Interviewer: An arginine stands on a loop beside the helices of this site, on a HAD-IB family hydrolase from Paracoccaceae. The binder is a nanobody, and both chains are numbered sequentially.

Target: MPDIRPAPSLAVFDVDETLIECKSMFSFLEFAFREVAGDTGGAQAYRAALYELQTARETEPREVVNRLFYRNFSRWSLDQLAELSQEWFARSKARSFYVPEVLNRFRQHQAQGHETVLLSGSANFIVAPIADDLGATGILAIALKRLPDGTTDGQIEGIQTIGEGKAAALRNLIQARGPYVRTFGYGDHQSDLPFLAICDEAYCAHPADRPAPEWAEAIQSFPIHGQASTAGSITA

Starting nanobody: QVQLQESGGGLVQPGGSLRLSCAASGTNIRLIEMGWYRQAPGKERELVASIGSAGGTKYAESVEGRFTISRDNVKNTLYLQMNSLKPEDTAMYYCRDGFMDSWGQGTQVTVSS

In silico complex, binder last:
Amino acid sequence: MPDIRPAPSLAVFDVDETLIECKSMFSFLEFAFREVAGDTGGAQAYRAALYELQTARETEPREVVNRLFYRNFSRWSLDQLAELSQEWFARSKARSFYVPEVLNRFRQHQAQGHETVLLSGSANFIVAPIADDLGATGILAIALKRLPDGTTDGQIEGIQTIGEGKAAALRNLIQARGPYVRTFGYGDHQSDLPFLAICDEAYCAHPADRPAPEWAEAIQSFPIHGQASTAGSITA
Amino acid sequence: QVQLQESGGGLVQPGGSLRLSCAASGTNIRLIEMGWYRQAPGKERELVASIGSAGGTKYAESVEGRFTISRDNVKNTLYLQMNSLKPEDTAMYYCRDGFMDSWGQGTQVTVSS
């Protein structure tokens, strides 16, 4: 009977500091501000935005600070943001960008015919050039509201893909496109535990010169070599 | 550093026309909202016209149909074409960068009856 097909398998990758070496949303914000106001003015604007976010973090949960981050794109053209993101990616890829061990695992999933999905707290337009470069099957990331004039007000539309929102987005994907015979998850931070817990096989990317962090005790270790984030970080 | 240099102001008779220019440096005006504001003696500074990064324009009710905001992204210059000028249009006109919240020094427009 030719109508029975095996169920596919799914590999889900956190992006920042898992698949790539930087925090893409902050790297992109700095790039965009420098494109507007040059090295001096852009750096000043970026530092001011970071100060506001750092101040908010003293009293607000990650979800609120992440929403505040996206307000920095208020009044920007979404088409121009997508164009800037393509340029940002081209410049980023010209340097050491992908985490080699995680990239190799991504390619192994592709070679086995697995669906590959990028899962990120960064905006869809930031993740899109990465997904296109890798040939990923899909993206689960932040959508910003498009206003009638083609700009955004920086509001998040739909699921905010951080923490529990990552798990919710992944459950929705599995319900819509599954069942999957096997699911694999890759993350690097305790906030990834909700989505990692959904997966049949879950991996924590961590520096090879250290044991896996305590929060990852119940999931598989995935050592990576010589990798340390150099992108601006509020959550260090 | 953002610098905005207005020009094109002057004395004009009622019904006349002027074109204001704002040459910008240190900012890429195609990516941001830009605006023209004016301040008459004894009054608050008010929005005259704005143009968004996606090209959408807005006008104060008192100038709609008479004034046109535009920009030349290659020259990095903002314009305000002012037609059918009235004495109540007399004011200092300012260019504003909506991203850095920077202002020019202004250019005086005087419409004498």

How do they meet?

Designer: All structures and binding outcomes here are computed, not measured. The binder's Glu33 forms a salt bridge with that arginine, Arg75, while its Asn28, Leu31, Ile32 and Phe99 gather around the target's Val36.

Interviewer: Take G26A with S53P. In CDR1, Gly26 grazes the target's Val36 and Ala37; in CDR2, Ser53 hydrogen-bonds to the backbone of Arg75 and Ser77. Gain or loss?

Designer: A predicted gain, so this becomes the parent sequence. Pro53 trades those bonds for packing against the target's Trp76 and Ser77, while Ala26 stays peripheral. Proline may stiffen CDR2, but either change could be responsible.

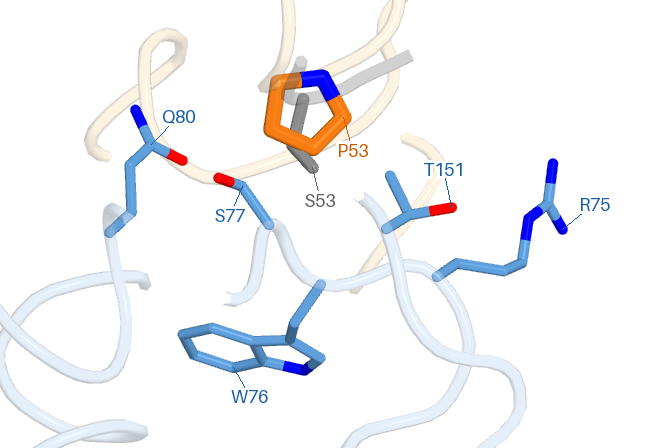
S53P near the target's Arg75, Trp76 and Ser77, with the old side chain gray, the new orange and target residues blue. Here and below, any dashes link polar atoms that lie close in one sampled model; the text follows the consensus of the predictions, so the two can differ.

Interviewer: Now T27D with N28H. Thr27 brushes the target's Val36 and Ala37; Asn28 packs on Val36 and bonds with it backbone to backbone. True or false: this variant binds less well than the parent sequence.

Designer: True, far less well in the prediction, with no reliable placement. Charge beside a nonpolar patch, or a disturbed backbone bond, could explain it.

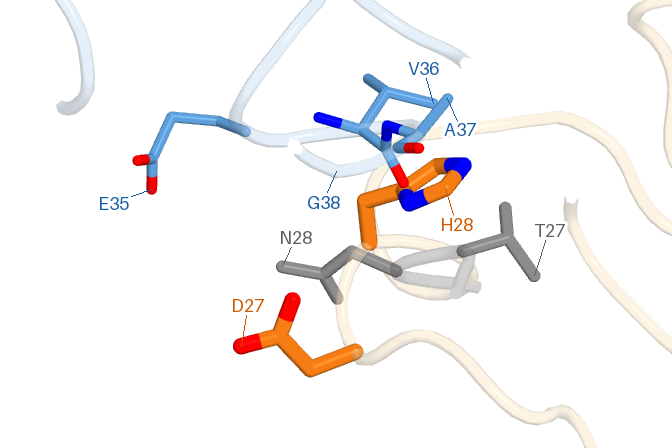
T27D and N28H, overlaid on the earlier pose, near the target's Val36 and Ala37.

Interviewer: T27L replaces that same lightly touching threonine. True or false: it boosts affinity.

Designer: True, predicted affinity rises, and Leu27 is carried forward. It still only skims Val36 and Ala37, so contacts don't explain the gain.

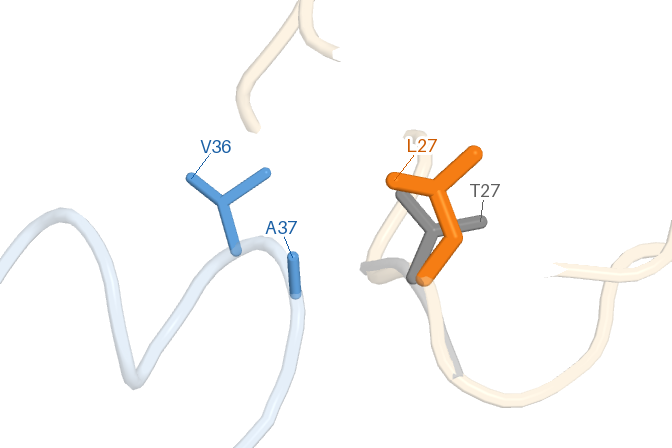
T27L beside the target's Val36 and Ala37.

Interviewer: E33Q comes with A54V. Glu33 pairs with the target's Arg75, and Ala54 lightly touches Ser77, Asp149 and Thr151. Is association disrupted?

Designer: Yes, severely, as modelled. Gln33 offers Arg75 a hydrogen bond instead of a salt bridge, Val54 rests against Asp149, and the binder's Met100 loses its packing on Ala37 and Gly41. Lost charge pairing or added bulk may be responsible.

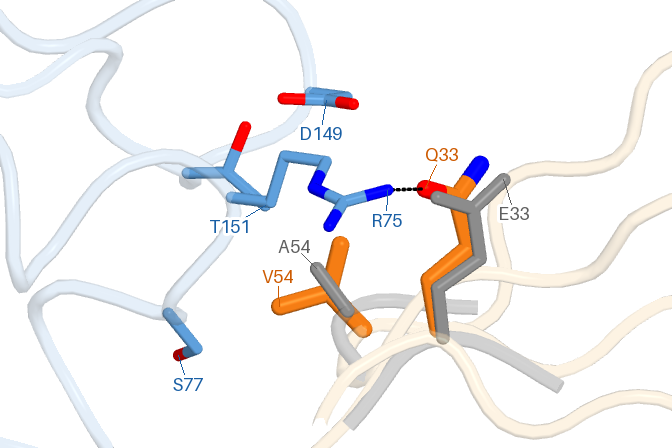
E33Q and A54V with the target's Arg75 and Asp149.

Interviewer: What about P53A and A54L? Pro53 lies against the target's Trp76 and Ser77, with Ala54 just reaching Asp149. Gain or loss?

Designer: A large predicted loss, without a dependable pose. Removing proline may loosen the loop, or leucine may not fit.

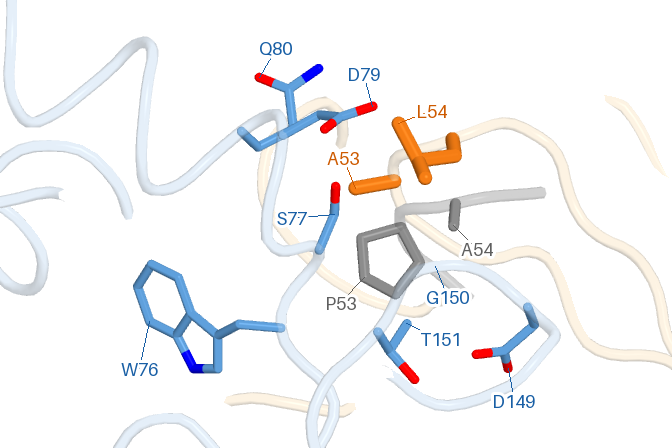
P53A and A54L near the target's Trp76, Ser77 and Asp149.

Interviewer: Consider L27T, E33D and A54S. Leu27 skims the target's Val36 and Ala37, Glu33 holds Arg75, and Ala54 borders Asp149. True or false: binding weakens.

Designer: True, it is expected to weaken. Thr27 packs on Ala37, Asp33 keeps the salt bridge, and Ser54 hydrogen-bonds to Asp149's backbone, but Pro53 leaves Trp76. Undoing the helpful leucine probably contributes.

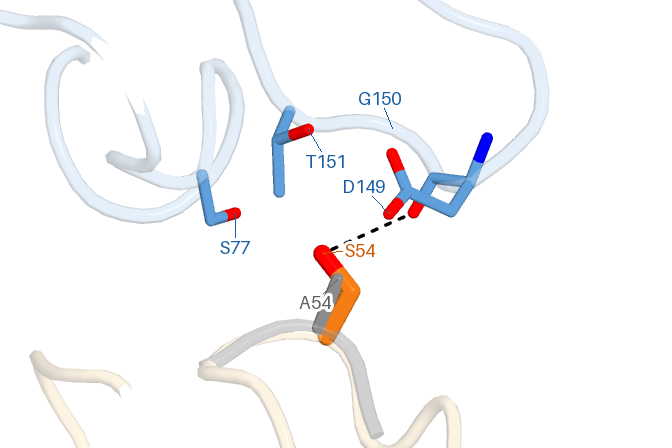
A54S near the target's Ser77, Asp149 and Thr151.

Interviewer: L27N alone changes the leucine at the edge of Val36 and Ala37. True or false: affinity improves.

Designer: False; computed affinity falls sharply. Asn27 packs on Ala37, yet the binder's Met100 slips off Ala37 and Gly41. Position 27 seems to prefer a nonpolar side chain, perhaps through an effect on loop shape.

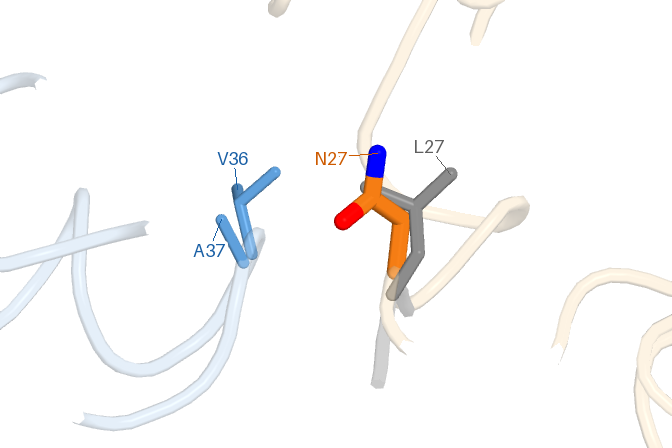
L27N beside the target's Val36 and Ala37.

Interviewer: Now L31Y, E33D and M100F. Leu31 contacts the target's Glu35, Val36 and Gln80, Glu33 pairs with Arg75, and Met100 in CDR3 covers Ala37 and Gly41. Is association disrupted?

Designer: No, it is predicted to strengthen, making this the parent sequence. Tyr31 keeps leucine's partners and reaches Trp76 and Leu84. Asp33 retains the salt bridge and Phe100 covers methionine's patch, though the binder's Ile32 leaves Val36. The rings plausibly fill the surface better, but no change is isolated.

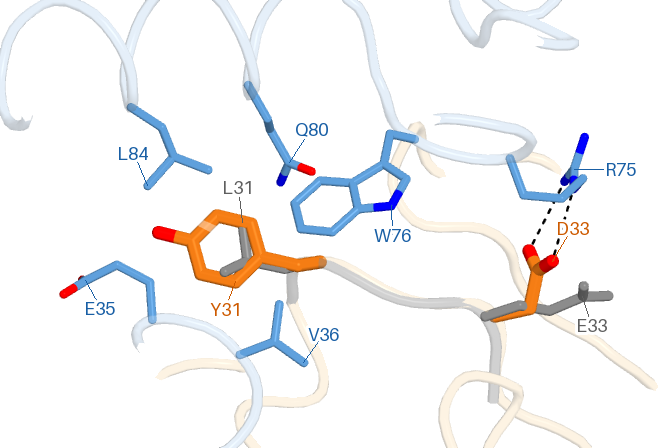
L31Y and E33D with the target's Val36, Arg75, Trp76 and Leu84.

Interviewer: N28S and D33R alter the asparagine bonded to the target's Val36 and the aspartate paired with Arg75. Gain or loss?

Designer: A heavy predicted loss, with no trustworthy arrangement. Arginine facing Arg75 should be repelled, although Ser28 may contribute too.

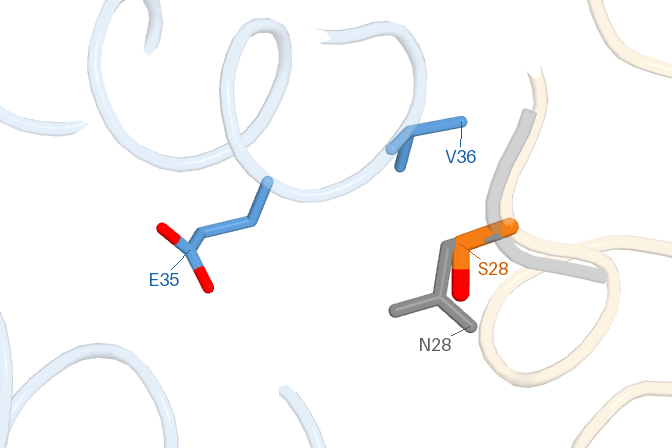
N28S near the target's Glu35 and Val36.

Interviewer: Take G52W with A54H. Gly52 just touches the target's Arg75, and Ala54 grazes Ser77, Asp149 and Thr151. True or false: binding falls below that of the parent sequence.

Designer: True, far below in the model, and no convincing pose emerges. These small residues may leave clearance that rings would fill.

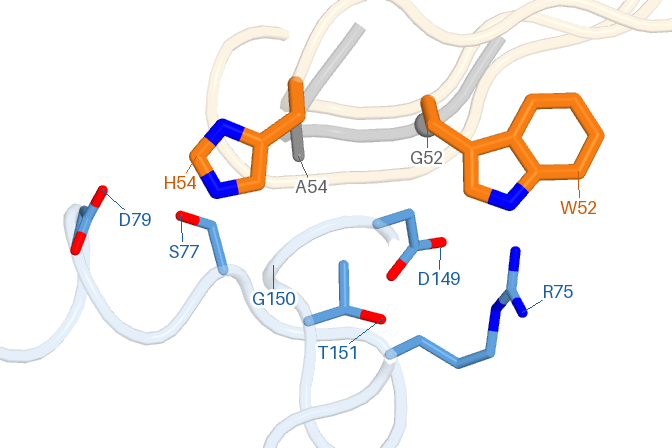
G52W and A54H near the target's Arg75, Ser77 and Asp149.

Interviewer: And Y31D with F100W? Tyr31 spans the target's Glu35, Val36, Trp76, Gln80 and Leu84; Phe100 covers Ala37 and Gly41. True or false: affinity increases.

Designer: False; predicted affinity drops steeply, and the placement is uncertain. Aspartate would surrender aromatic packing and put negative charge near Glu35, while tryptophan may be oversized.

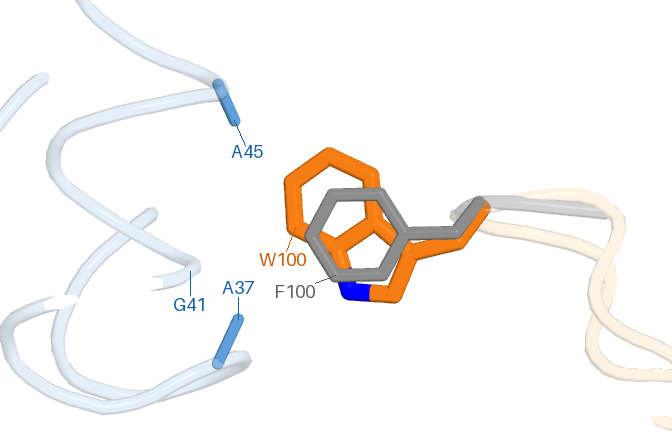
F100W, overlaid on the earlier pose, near the target's Ala37, Gly41 and Ala45.

Interviewer: Consider A26G, P53S and A54G. Ala26 brushes the target's Ala37, Pro53 sits against Ser77, and Ala54 borders Asp149. Is association disrupted?

Designer: Yes, greatly, in the prediction. Ser53 regains its hydrogen bonds to the Arg75 and Ser77 backbone, both glycines make only light contact, and Asp33 adds packing on Arg75. Those contacts don't explain the loss; floppier loops might.

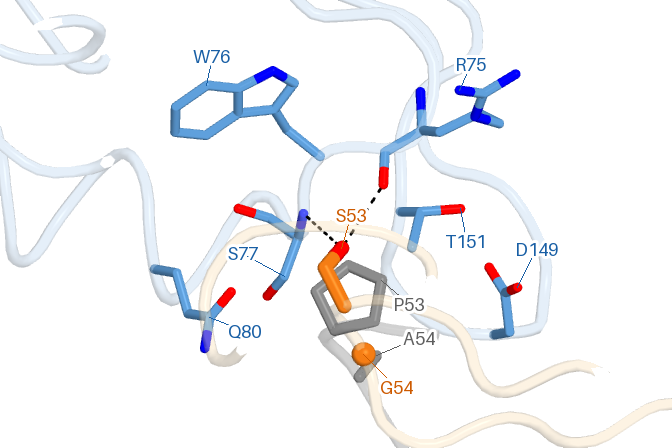
P53S and A54G near the target's Arg75, Ser77 and Asp149.

Interviewer: F99I and F100I replace both CDR3 phenylalanines. Phe99 packs against the target's Phe33, Val36, Ala37 and Ala45, and Phe100 against Ala37 and Gly41. Gain or loss?

Designer: A large computed loss, with no credible pose. Isoleucine is nonpolar too, so size and shape probably matter at one or both positions.

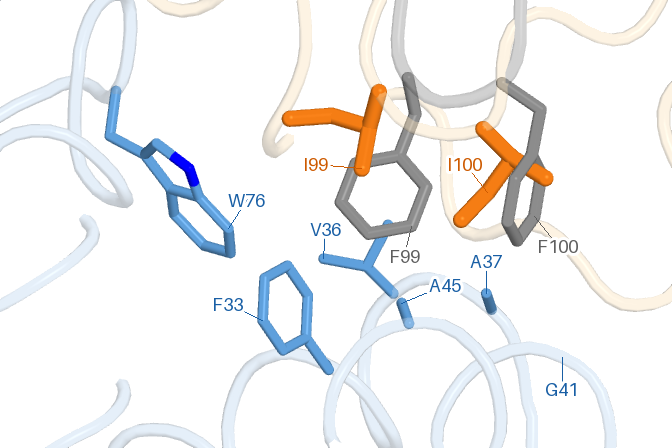
F99I and F100I near the target's Phe33, Val36, Ala37 and Gly41.

Interviewer: F100Q changes only the ring over Ala37 and Gly41. True or false: this variant binds less well.

Designer: True, much less well, as predicted. Gln100 hardly reaches either residue, and extra packing of Asp33 on Arg75 doesn't compensate. This flat patch apparently wants a nonpolar cover.

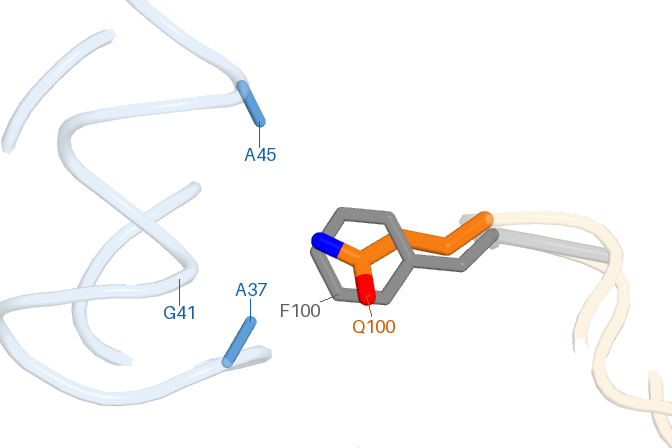
F100Q near the target's Ala37, Gly41 and Ala45.

Interviewer: Which design comes out best?

Designer: The one carrying G26A, T27L, L31Y, E33D, S53P and M100F. It is predicted to bind far better than the start, with a confidently modelled interface.

Its sequence: QVQLQESGGGLVQPGGSLRLSCAASALNIRYIDMGWYRQAPGKERELVASIGPAGGTKYAESVEGRFTISRDNVKNTLYLQMNSLKPEDTAMYYCRDGFFDSWGQGTQVTVSS

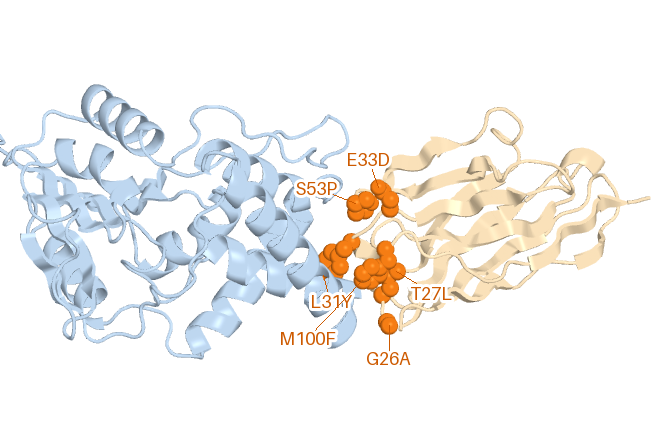
The whole final complex, with the target pale blue, the binder pale orange and side chains differing from the start as orange spheres.

Interviewer: What does this target want from a binder?

Designer: The predictions favor aromatic packing on its helices: Tyr31 reaching from Val36 to Trp76 and Leu84, Phe99 against Phe33, and Phe100 over Ala37 and Gly41. They favor an acidic residue at binder position 33 facing Arg75, Pro53 against Ser77, and nonpolar Leu27. The best design also keeps backbone bonds from Asn28 to Val36 and Arg30 to Gln80.

The clearest things to avoid are polar side chains at 27 and 100, where single changes support the inference. Variants with bulk at 52, anything tried in place of Ala54, or no negative charge at 33 also fare worse, but always alongside other changes.